Interviewer: The target is the prophage maintenance system killer protein from Enterococcus: MTIYLTAKDIIRTNAKVISRFSEGETIGVKEAHSLDMTIKQPSQAVFEKELYPTIYDKASILVINLVTKRPFHNGNKRTAFVAKITFLELNGYTTSFSQQEAIHFILDITVIDTPTT

The starting design is a nanobody: QVQLQESGGGLVQAGGSLRLSCAASGRTSSIFLYGWYRQAPGKERELVATIIDDGRTGYADSVRGRFTIARDNAKNTVYLQMNSLNPEDTAVYYCNARVRRGFFFGSEEYWGQGTQVTVSS

Folding the sequences together gives this model.
């Protein structure tokens, strides 16, 4: 059985990525309904068949929803990246990149993840 | 800086039960996840069960309903209760711990040396 991220897990992740990489930007949930849908979709099933059957499929839809539905004021792409890694680790998977490679990737997302008001 | 020692393995008849223990020592306060893995001869090591620091658990489909992971924080020990054992559960069982490092995804893994479980028919 899969360990899924909760709203609390992802909210904490958003606060952490903003504090570390985007200091001064607004932390927190912009769209509570979007966040709720984002955390529930990886476990969805139709006729007792999971829509996202592999751990990779689950991680992918989580990332896609965070990036496209943008439930946070800021840092949605960076939050998506860290949430993916967290989700994989909680389910026993090991990532192939170093902490320094991950930090470098998150910093590059800064150029792409420009906040809109 | 984390050491893990498994115990409780052995020979058991099909339908029987065993309880595995994993005693952790060293910098145990940094452990946020314990896992049990198993490896049968000629097979890849597979995740069996996980428990995280807030008590959430996860199980492989092959053991769900038969195995229970639990921890005793006072003893720095995690347990795997294995019920209704069958010959397919025969494997070396490994304890795994993950330690959080600063930023949330920078964890390190530590492994025990394993304990043999053999289920006879």
């Amino acid at each position: 059985m899969t360990i899924y991220l909760t709203a609390k897990d992802i909210i904490r992740t958003n606060a952490k990525v903003i504090s570390r990489f985007s200091e001064g930007e607004t932390i927190g949930v912009k769209e509570a309904h979007s966040l709720d849908m984002t955390i529930k979709q990886p476990s969805q099933a139709v006729f007792e068949k999971e829509l996202y059957p592999t751990i990779y499929d689950k991680a992918s839809i989580l990332v896609i929803n965070l990036v496209t539905k943008r439930p946070f004021h800021n840092g949605n792409k960076r939050t998506a990246f860290v949430a993916k890694i967290t989700f994989l680790e909680l389910n026993g998977y090991t990532t192939s990149f170093s902490q320094q490679e991950a930090i470098h990737f998150i910093l590059d997302i800064t150029v792409i993840d420009t906040p809109t008001t | 800086q984390v050491q893990l020692q498994e115990s409780g393995g052995g020979l058991v008849q099909a339908g029987g039960s065993l309880r595995l223990s994993c005693a952790a020592s060293g910098r145990t306060s940094s452990i946020f996840l314990y896992g049990w893995y198993r490896q049968a001869p000629g097979k890849e090591r597979e995740l069996v069960a996980t428990i995280i620091d807030d008590g959430r658990t996860g199980y492989a489909d092959s053991v769900r309903g038969r195995f229970t992971i639990a921890r005793d924080n006072a003893k720095n020990t995690v347990y795997l209760q294995m019920n209704s054992l069958n010959p397919e559960d025969t494997a070396v069982y490994y304890c795994n711990a993950r330690v959080r490092r600063g930023f949330f995804f920078g964890s390190e893994e530590y492994w025990g040396q394993g304990t043999q479980v053999t289920v006879s028919s």

How does it sit?

Designer: All structures and binding outcomes here are computed, not measured. Numbering runs sequentially along each chain, without an antibody scheme. The binder's CDR1 and CDR2 loops cover target Leu90 and the target's N-terminal stretch. In CDR3, Arg98 hydrogen-bonds to the backbone of target Gly92 and Tyr93, while binder Phe103, Phe104 and Phe105 lie against the target's helices.

Interviewer: Is binding enhanced by the substitutions R98N/G106P?

Designer: No, it is predicted to be greatly diminished. In the parent sequence, binder Arg98 holds a target loop and binder Gly106 grazes target Gln99. The variant cannot be placed reliably, so contacts cannot tell us whether the shorter side chain or the stiffer backbone is responsible.

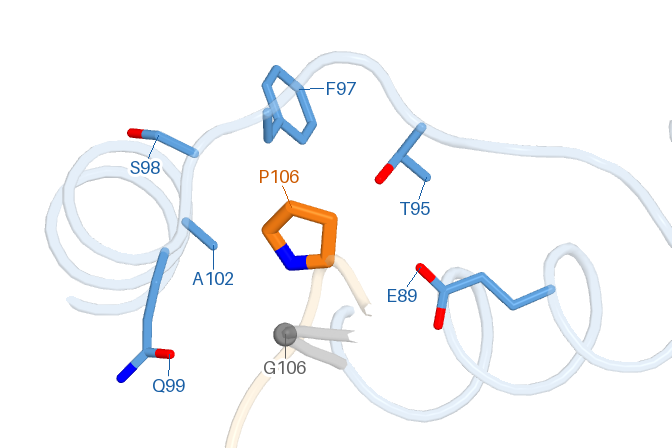
G106P is shown with the old residue gray, the new one orange, and target residues including Phe97 and Gln99 blue. Throughout, dashed lines are the polar contacts of just the one model drawn; only those that persist from model to model count as bonds in the text.

Interviewer: Would R56A/Y59T make a stronger or weaker binder?

Designer: Weaker, by prediction. Binder Arg56 packs against target Ile3, bonds to the Tyr4 backbone and forms a salt bridge with Asp9; alanine manages only a backbone hydrogen bond to Asp9. Binder Thr59 loses the backbone pairing with target Met1, and the pose shifts. Either substitution could be the cause.

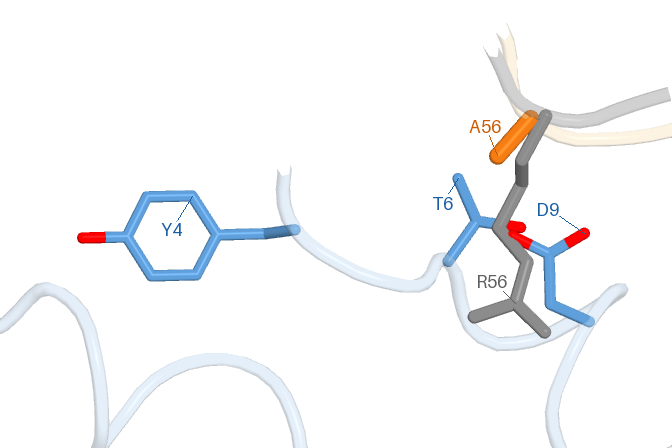
R56A appears beside target Tyr4, Thr6 and Asp9, with the old binder overlaid on the new pose.

Interviewer: Would T57A/R98L bind less well than the parent sequence?

Designer: Yes, far less well in the model, with no trustworthy placement. Binder Thr57 only brushes target Ile3, so suspicion falls on the loss of binder Arg98, whose charge and hydrogen-bonding groups leucine lacks.

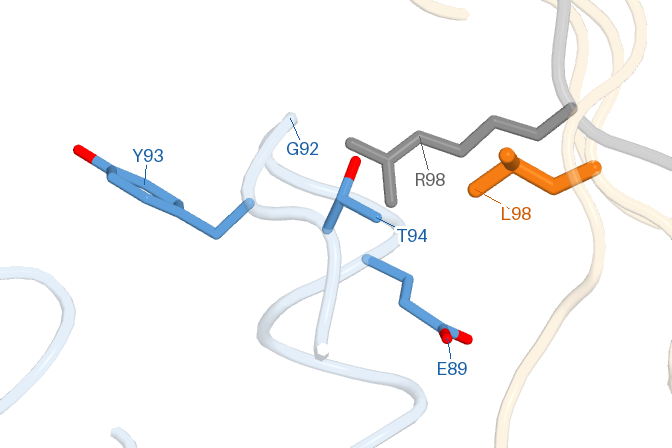
R98L is shown with target Glu89, Gly92, Tyr93 and Thr94.

Interviewer: How does R98Q/R101E alter recognition of the target?

Designer: Predicted recognition worsens. Binder Gln98 leaves the target loop and just reaches target Glu89, while binder Glu101 has no lasting contact. Hydrogen bonds from binder Tyr37 and Ser107 also disappear. Making CDR3 more negative may suit the acidic surface nearby poorly.

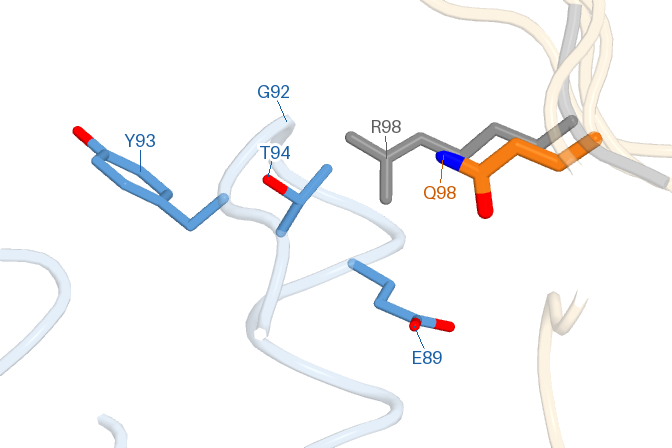
R98Q is shown near target Glu89, Gly92 and Tyr93.

Interviewer: Is G58L/F104W a gain, a loss or neutral for binding?

Designer: A predicted loss. Binder Leu58 adds packing against target Met1 and Ile3, and binder Trp104 keeps target Val82 but lets go of Lys16. Binder Phe32, Tyr37 and Ile52 all lose contacts, suggesting that the added bulk disturbs the fit elsewhere.

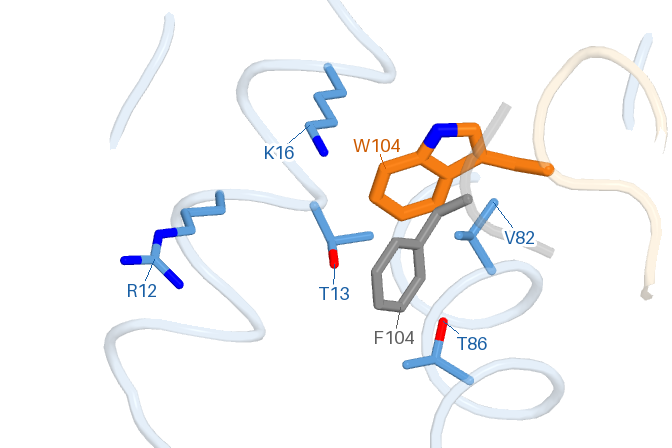
F104W is shown with target Lys16, Val82 and Thr86.

Interviewer: Does L33I/F104V enhance binding?

Designer: No, computed binding is essentially unaltered, so the starting design remains the parent sequence. Binder Ile33 touches target Glu89 as well as Leu90, while binder Phe32 slips off Leu90. Binder Val104 still reaches target Val82, which suggests an aromatic ring is dispensable there.

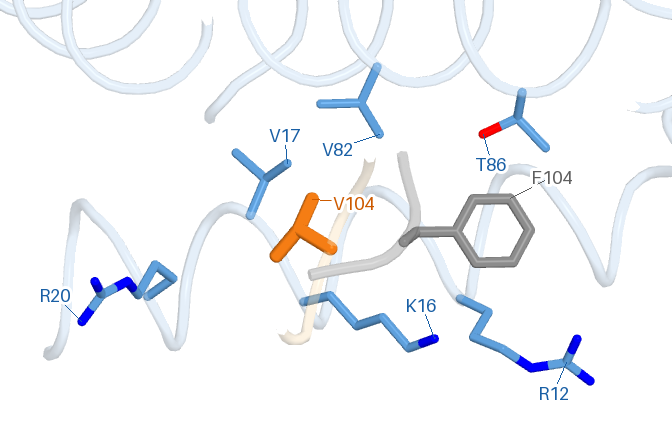
F104V is shown among target Lys16, Arg20 and Val82.

Interviewer: With F104P/G106Q, would you call the binder stronger or weaker?

Designer: Stronger, as modelled, and this becomes the parent sequence. Binder residue 104 moves from target Lys16 and Val82 to Ile103 and Ile106. Binder Gln106 rests against target Gln99, which glycine hardly reaches, and the backbone of binder Phe103 gains a hydrogen bond to target Arg20. Proline may set a useful loop shape, though the two effects cannot be separated.

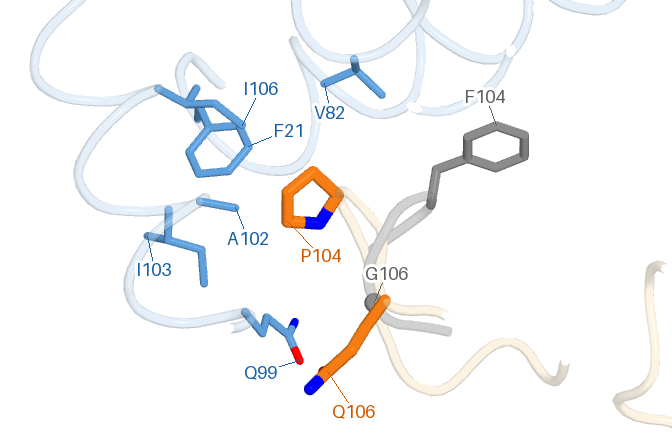
F104P/G106Q appears with target Gln99, Ile103 and Ile106, the old binder overlaid on the new pose.

Interviewer: Would L33V/F103M bind less well than that?

Designer: No, it is expected to bind better, and both substitutions are kept. Binder Val33 retains target Leu90, while binder Met103 settles on target Phe21, giving up phenylalanine's wider contacts. Binder Thr50 gains a hydrogen bond to the target's Leu90 backbone, although binder Arg98 releases target Gly92. Less bulky side chains may let the rest of the surface seat better.

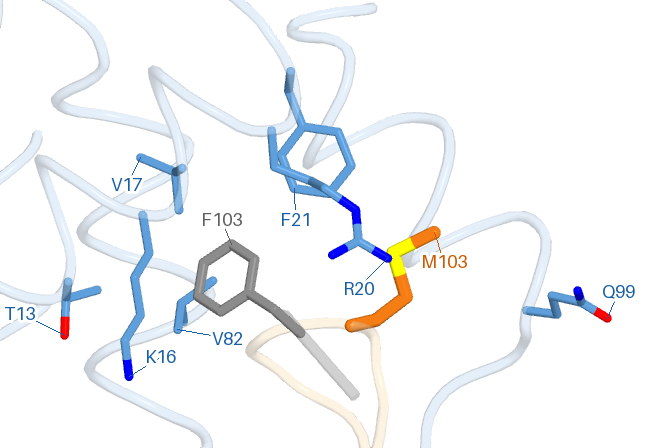
F103M is shown with target Val17, Arg20, Phe21 and Val82.

Interviewer: What does I52L/M103D do to recognition?

Designer: It worsens sharply in the prediction. Binder Leu52 touches target Ile3 and Leu90, as isoleucine does. Binder Asp103 trades packing against target Phe21 for a salt bridge with Arg20, and binder Thr50 loses its hold. An ion pair may not repay the cost of stripping water from a charge beside a hydrophobic patch.

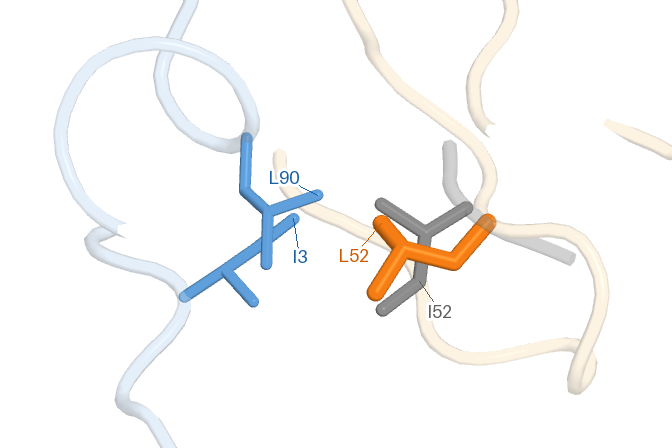
I52L is shown with target Ile3 and Leu90.

Interviewer: How would you label V33F/R98N: gain, loss or neutral?

Designer: A large computed loss. Binder Phe33 spreads from target Leu90 onto Asn91 and Gly92, perhaps crowding binder Leu47 and Thr50, which lose their contacts there. Binder Asn98 gives up target Glu89 and Tyr93 and merely skims Thr94.

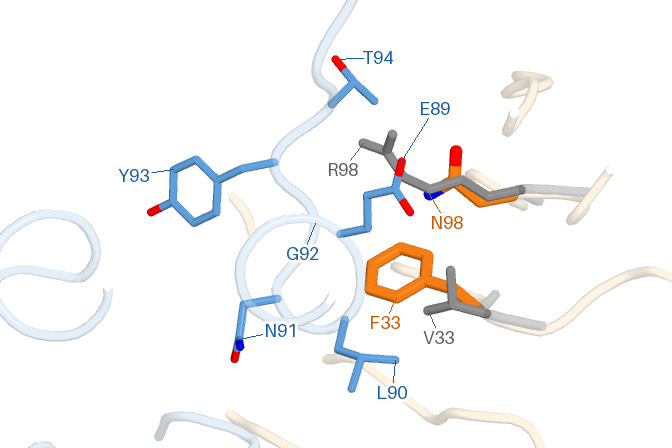
V33F/R98N is shown along target Glu89 through Thr94.

Interviewer: Is binding enhanced by T50D/Y59K?

Designer: No, predicted binding is much diminished. Binder Asp50 loses threonine's hydrogen bond to the target's Leu90 backbone, plausibly because a carboxylate has no hydrogen to donate. Binder Lys59 still lies against target Met1, but their backbones no longer pair.

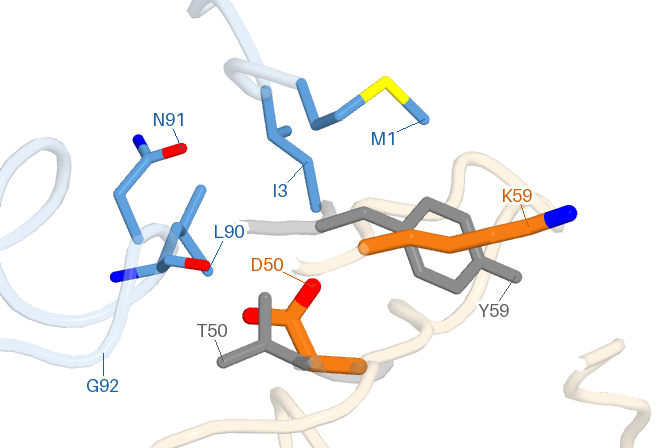
T50D/Y59K is shown with target Met1, Ile3, Leu90 and Asn91.

Interviewer: Would Y59F/G102F give a stronger or weaker binder?

Designer: Weaker, according to the prediction. Binder Phe59 preserves tyrosine's contacts with target Met1. Binder Phe102 leans on target Arg20 in place of glycine's backbone hydrogen bond and, despite gains nearby, binder Pro104 leaves target Phe21 and Val82. The loop may need glycine's flexibility.

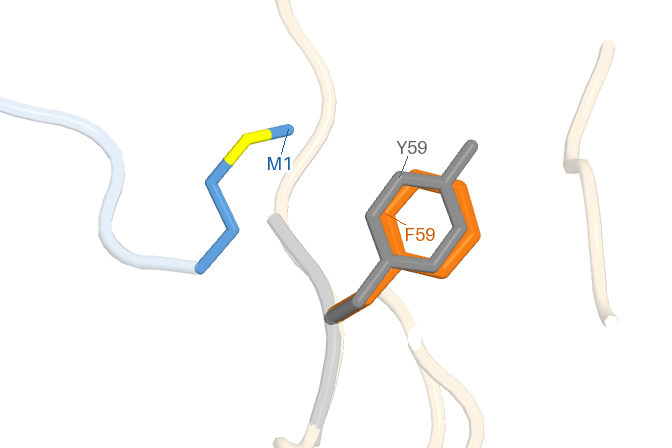
Y59F is shown beside target Met1.

Interviewer: Would V33K/F105V bind less well than the parent sequence?

Designer: Yes, it is expected to bind much less well. Binder Phe105 fills a hydrophobic pocket of target Phe81, Val82, Ile85, Phe97, Ala102 and Ile106; valine reaches only Ile85. Binder Lys33 lies against target Glu89 and Leu90 without a salt bridge, and neighbouring contacts fall away. An underfilled pocket probably contributes.

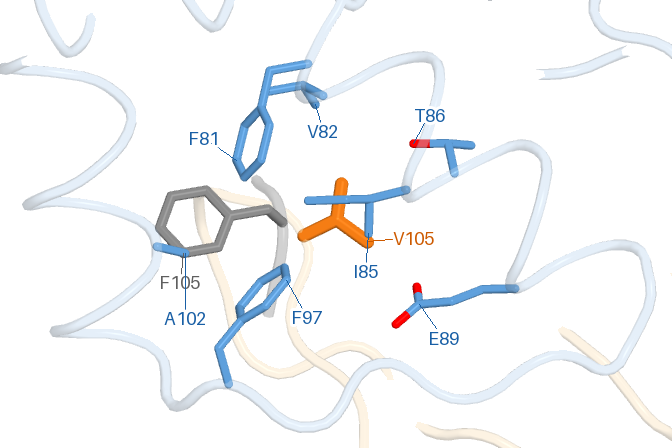
F105V is shown among target Phe81, Val82, Ile85, Phe97 and Ala102.

Interviewer: How does T57I/R98F change recognition?

Designer: Modelled recognition worsens greatly. In the parent sequence, binder Thr57 is peripheral, whereas binder Arg98 engages target Glu89 and the Tyr93 backbone. No dependable arrangement emerges for the variant, so the cause stays uncertain.

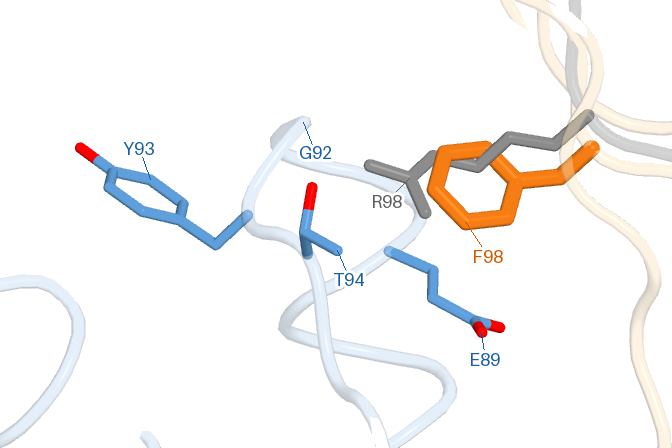
R98F is shown with target Glu89, Gly92, Tyr93 and Thr94.

Interviewer: Is F32Y/R98F a gain, a loss or neutral?

Designer: A heavy predicted loss. Binder Tyr32 gains a hydrogen bond to target Glu89 but leaves Leu90. Binder Phe98 still touches target Glu89, yet its ring offers no charge or hydrogen bond. Two poor results now share R98F, implicating it without isolating it.

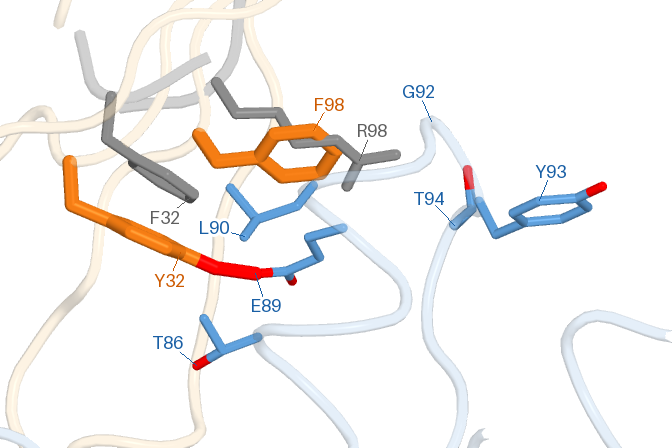
F32Y/R98F is shown near target Glu89, Leu90 and Tyr93.

Interviewer: Does F32L/Y59L enhance binding?

Designer: Yes, predicted binding is enhanced, making this the parent sequence. Binder Leu32 keeps target Glu89 and Leu90, and binder Leu59 keeps both packing and backbone pairing with target Met1. Binder Pro104 picks up the target's Phe105, while the binder's own Phe105 loses target Val82 and Ile106. Neither replaced ring seems necessary, but the contacts do not explain the gain.

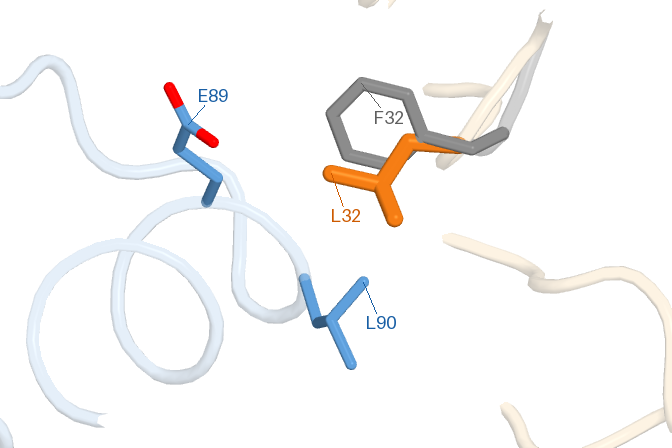
F32L is shown beside target Glu89 and Leu90.

Interviewer: If R98F/F105Y were made, would binding be stronger or weaker?

Designer: Far weaker, as computed. Binder Phe98 adds packing against target Gly92 and Thr94, but binder Tyr105 loses the pocket contacts and rests only on target Val82. Its hydroxyl may be unwelcome among nonpolar side chains, although R98F also accompanies large losses without it.

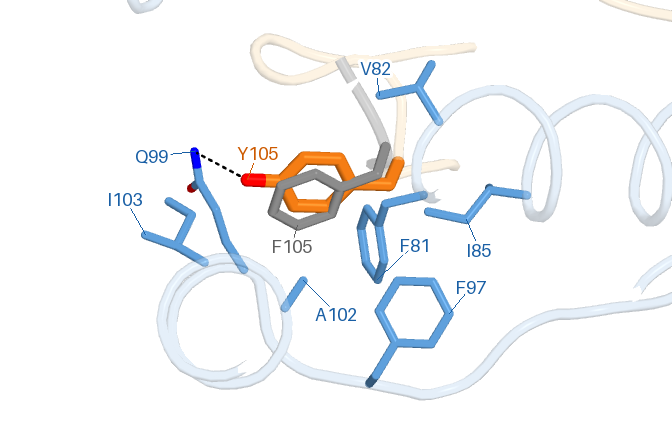
F105Y is shown with target Phe81, Val82, Ile85 and Phe97.

Interviewer: Would V33Y/L59F bind less well than the parent sequence?

Designer: Yes, far less well by prediction. Binder Tyr33 still meets target Leu90, and binder Phe59 pairs with the backbone of target Met1 but loses the packing. The pose moves, breaking contacts of binder Leu47 and Thr50. That echoes the round with V33F, suggesting a ring at binder position 33 is too bulky.

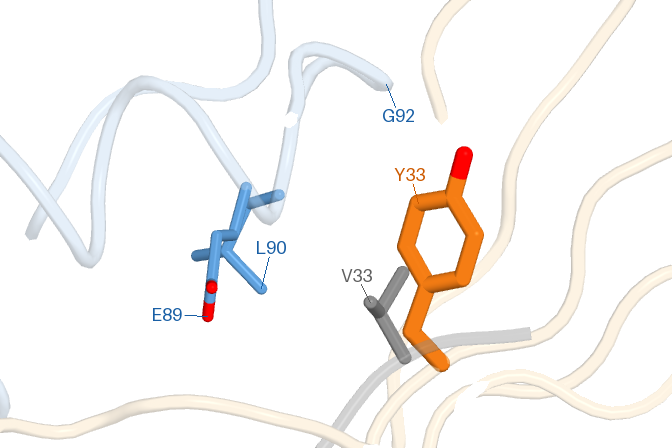
V33Y is shown with target Glu89, Leu90 and Gly92.

Interviewer: Which design comes out best overall?

Designer: The one carrying F32L/L33V/Y59L/F103M/F104P/G106Q. It has a confidently modelled interface and is predicted to bind far better than the start: QVQLQESGGGLVQAGGSLRLSCAASGRTSSILVYGWYRQAPGKERELVATIIDDGRTGLADSVRGRFTIARDNAKNTVYLQMNSLNPEDTAVYYCNARVRRGMPFQSEEYWGQGTQVTVSS

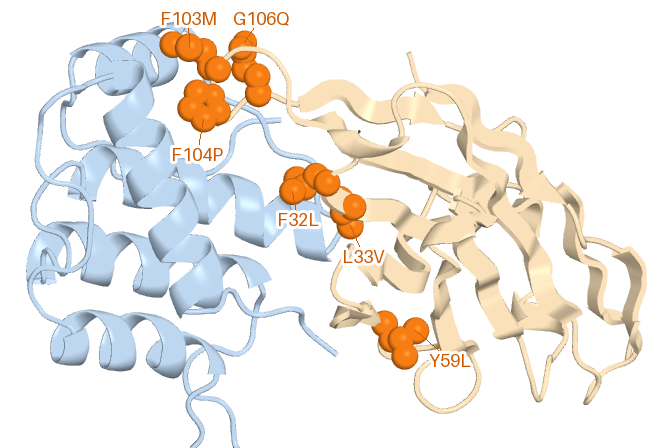
The final complex is shown with the target pale blue, the binder pale orange, and side chains that differ from the start as orange spheres.

Interviewer: What does this target want from a binder?

Designer: The substitutions come in pairs, so preferences at single positions are inferences. In CDR3, the predictions favor phenylalanine at binder position 105, in the pocket lined by target Phe81, Ile85 and Phe97. Around it they favor the binder's flexible Gly102, nonpolar Met103 and Pro104 against target Phe21, and binder Gln106. They also favor keeping binder Arg98: every variant replacing it fares worse, even though its bonds to the target backbone are absent from the best design. It joins binder Arg100 and Ser107 around target Glu89, so its charge and reach may be what matter.

Near target Leu90, the predictions favor modest aliphatic side chains at binder positions 32, 33 and 52, with a hydrogen bond from binder Thr50. At the target's N-terminus, they favor binder Arg56 bridging to target Asp9, and binder Leu59 pairing with target Met1. On the binder, they argue against rings or lysine at 33, aspartate at 50 or 103, and a smaller or more polar side chain at 105.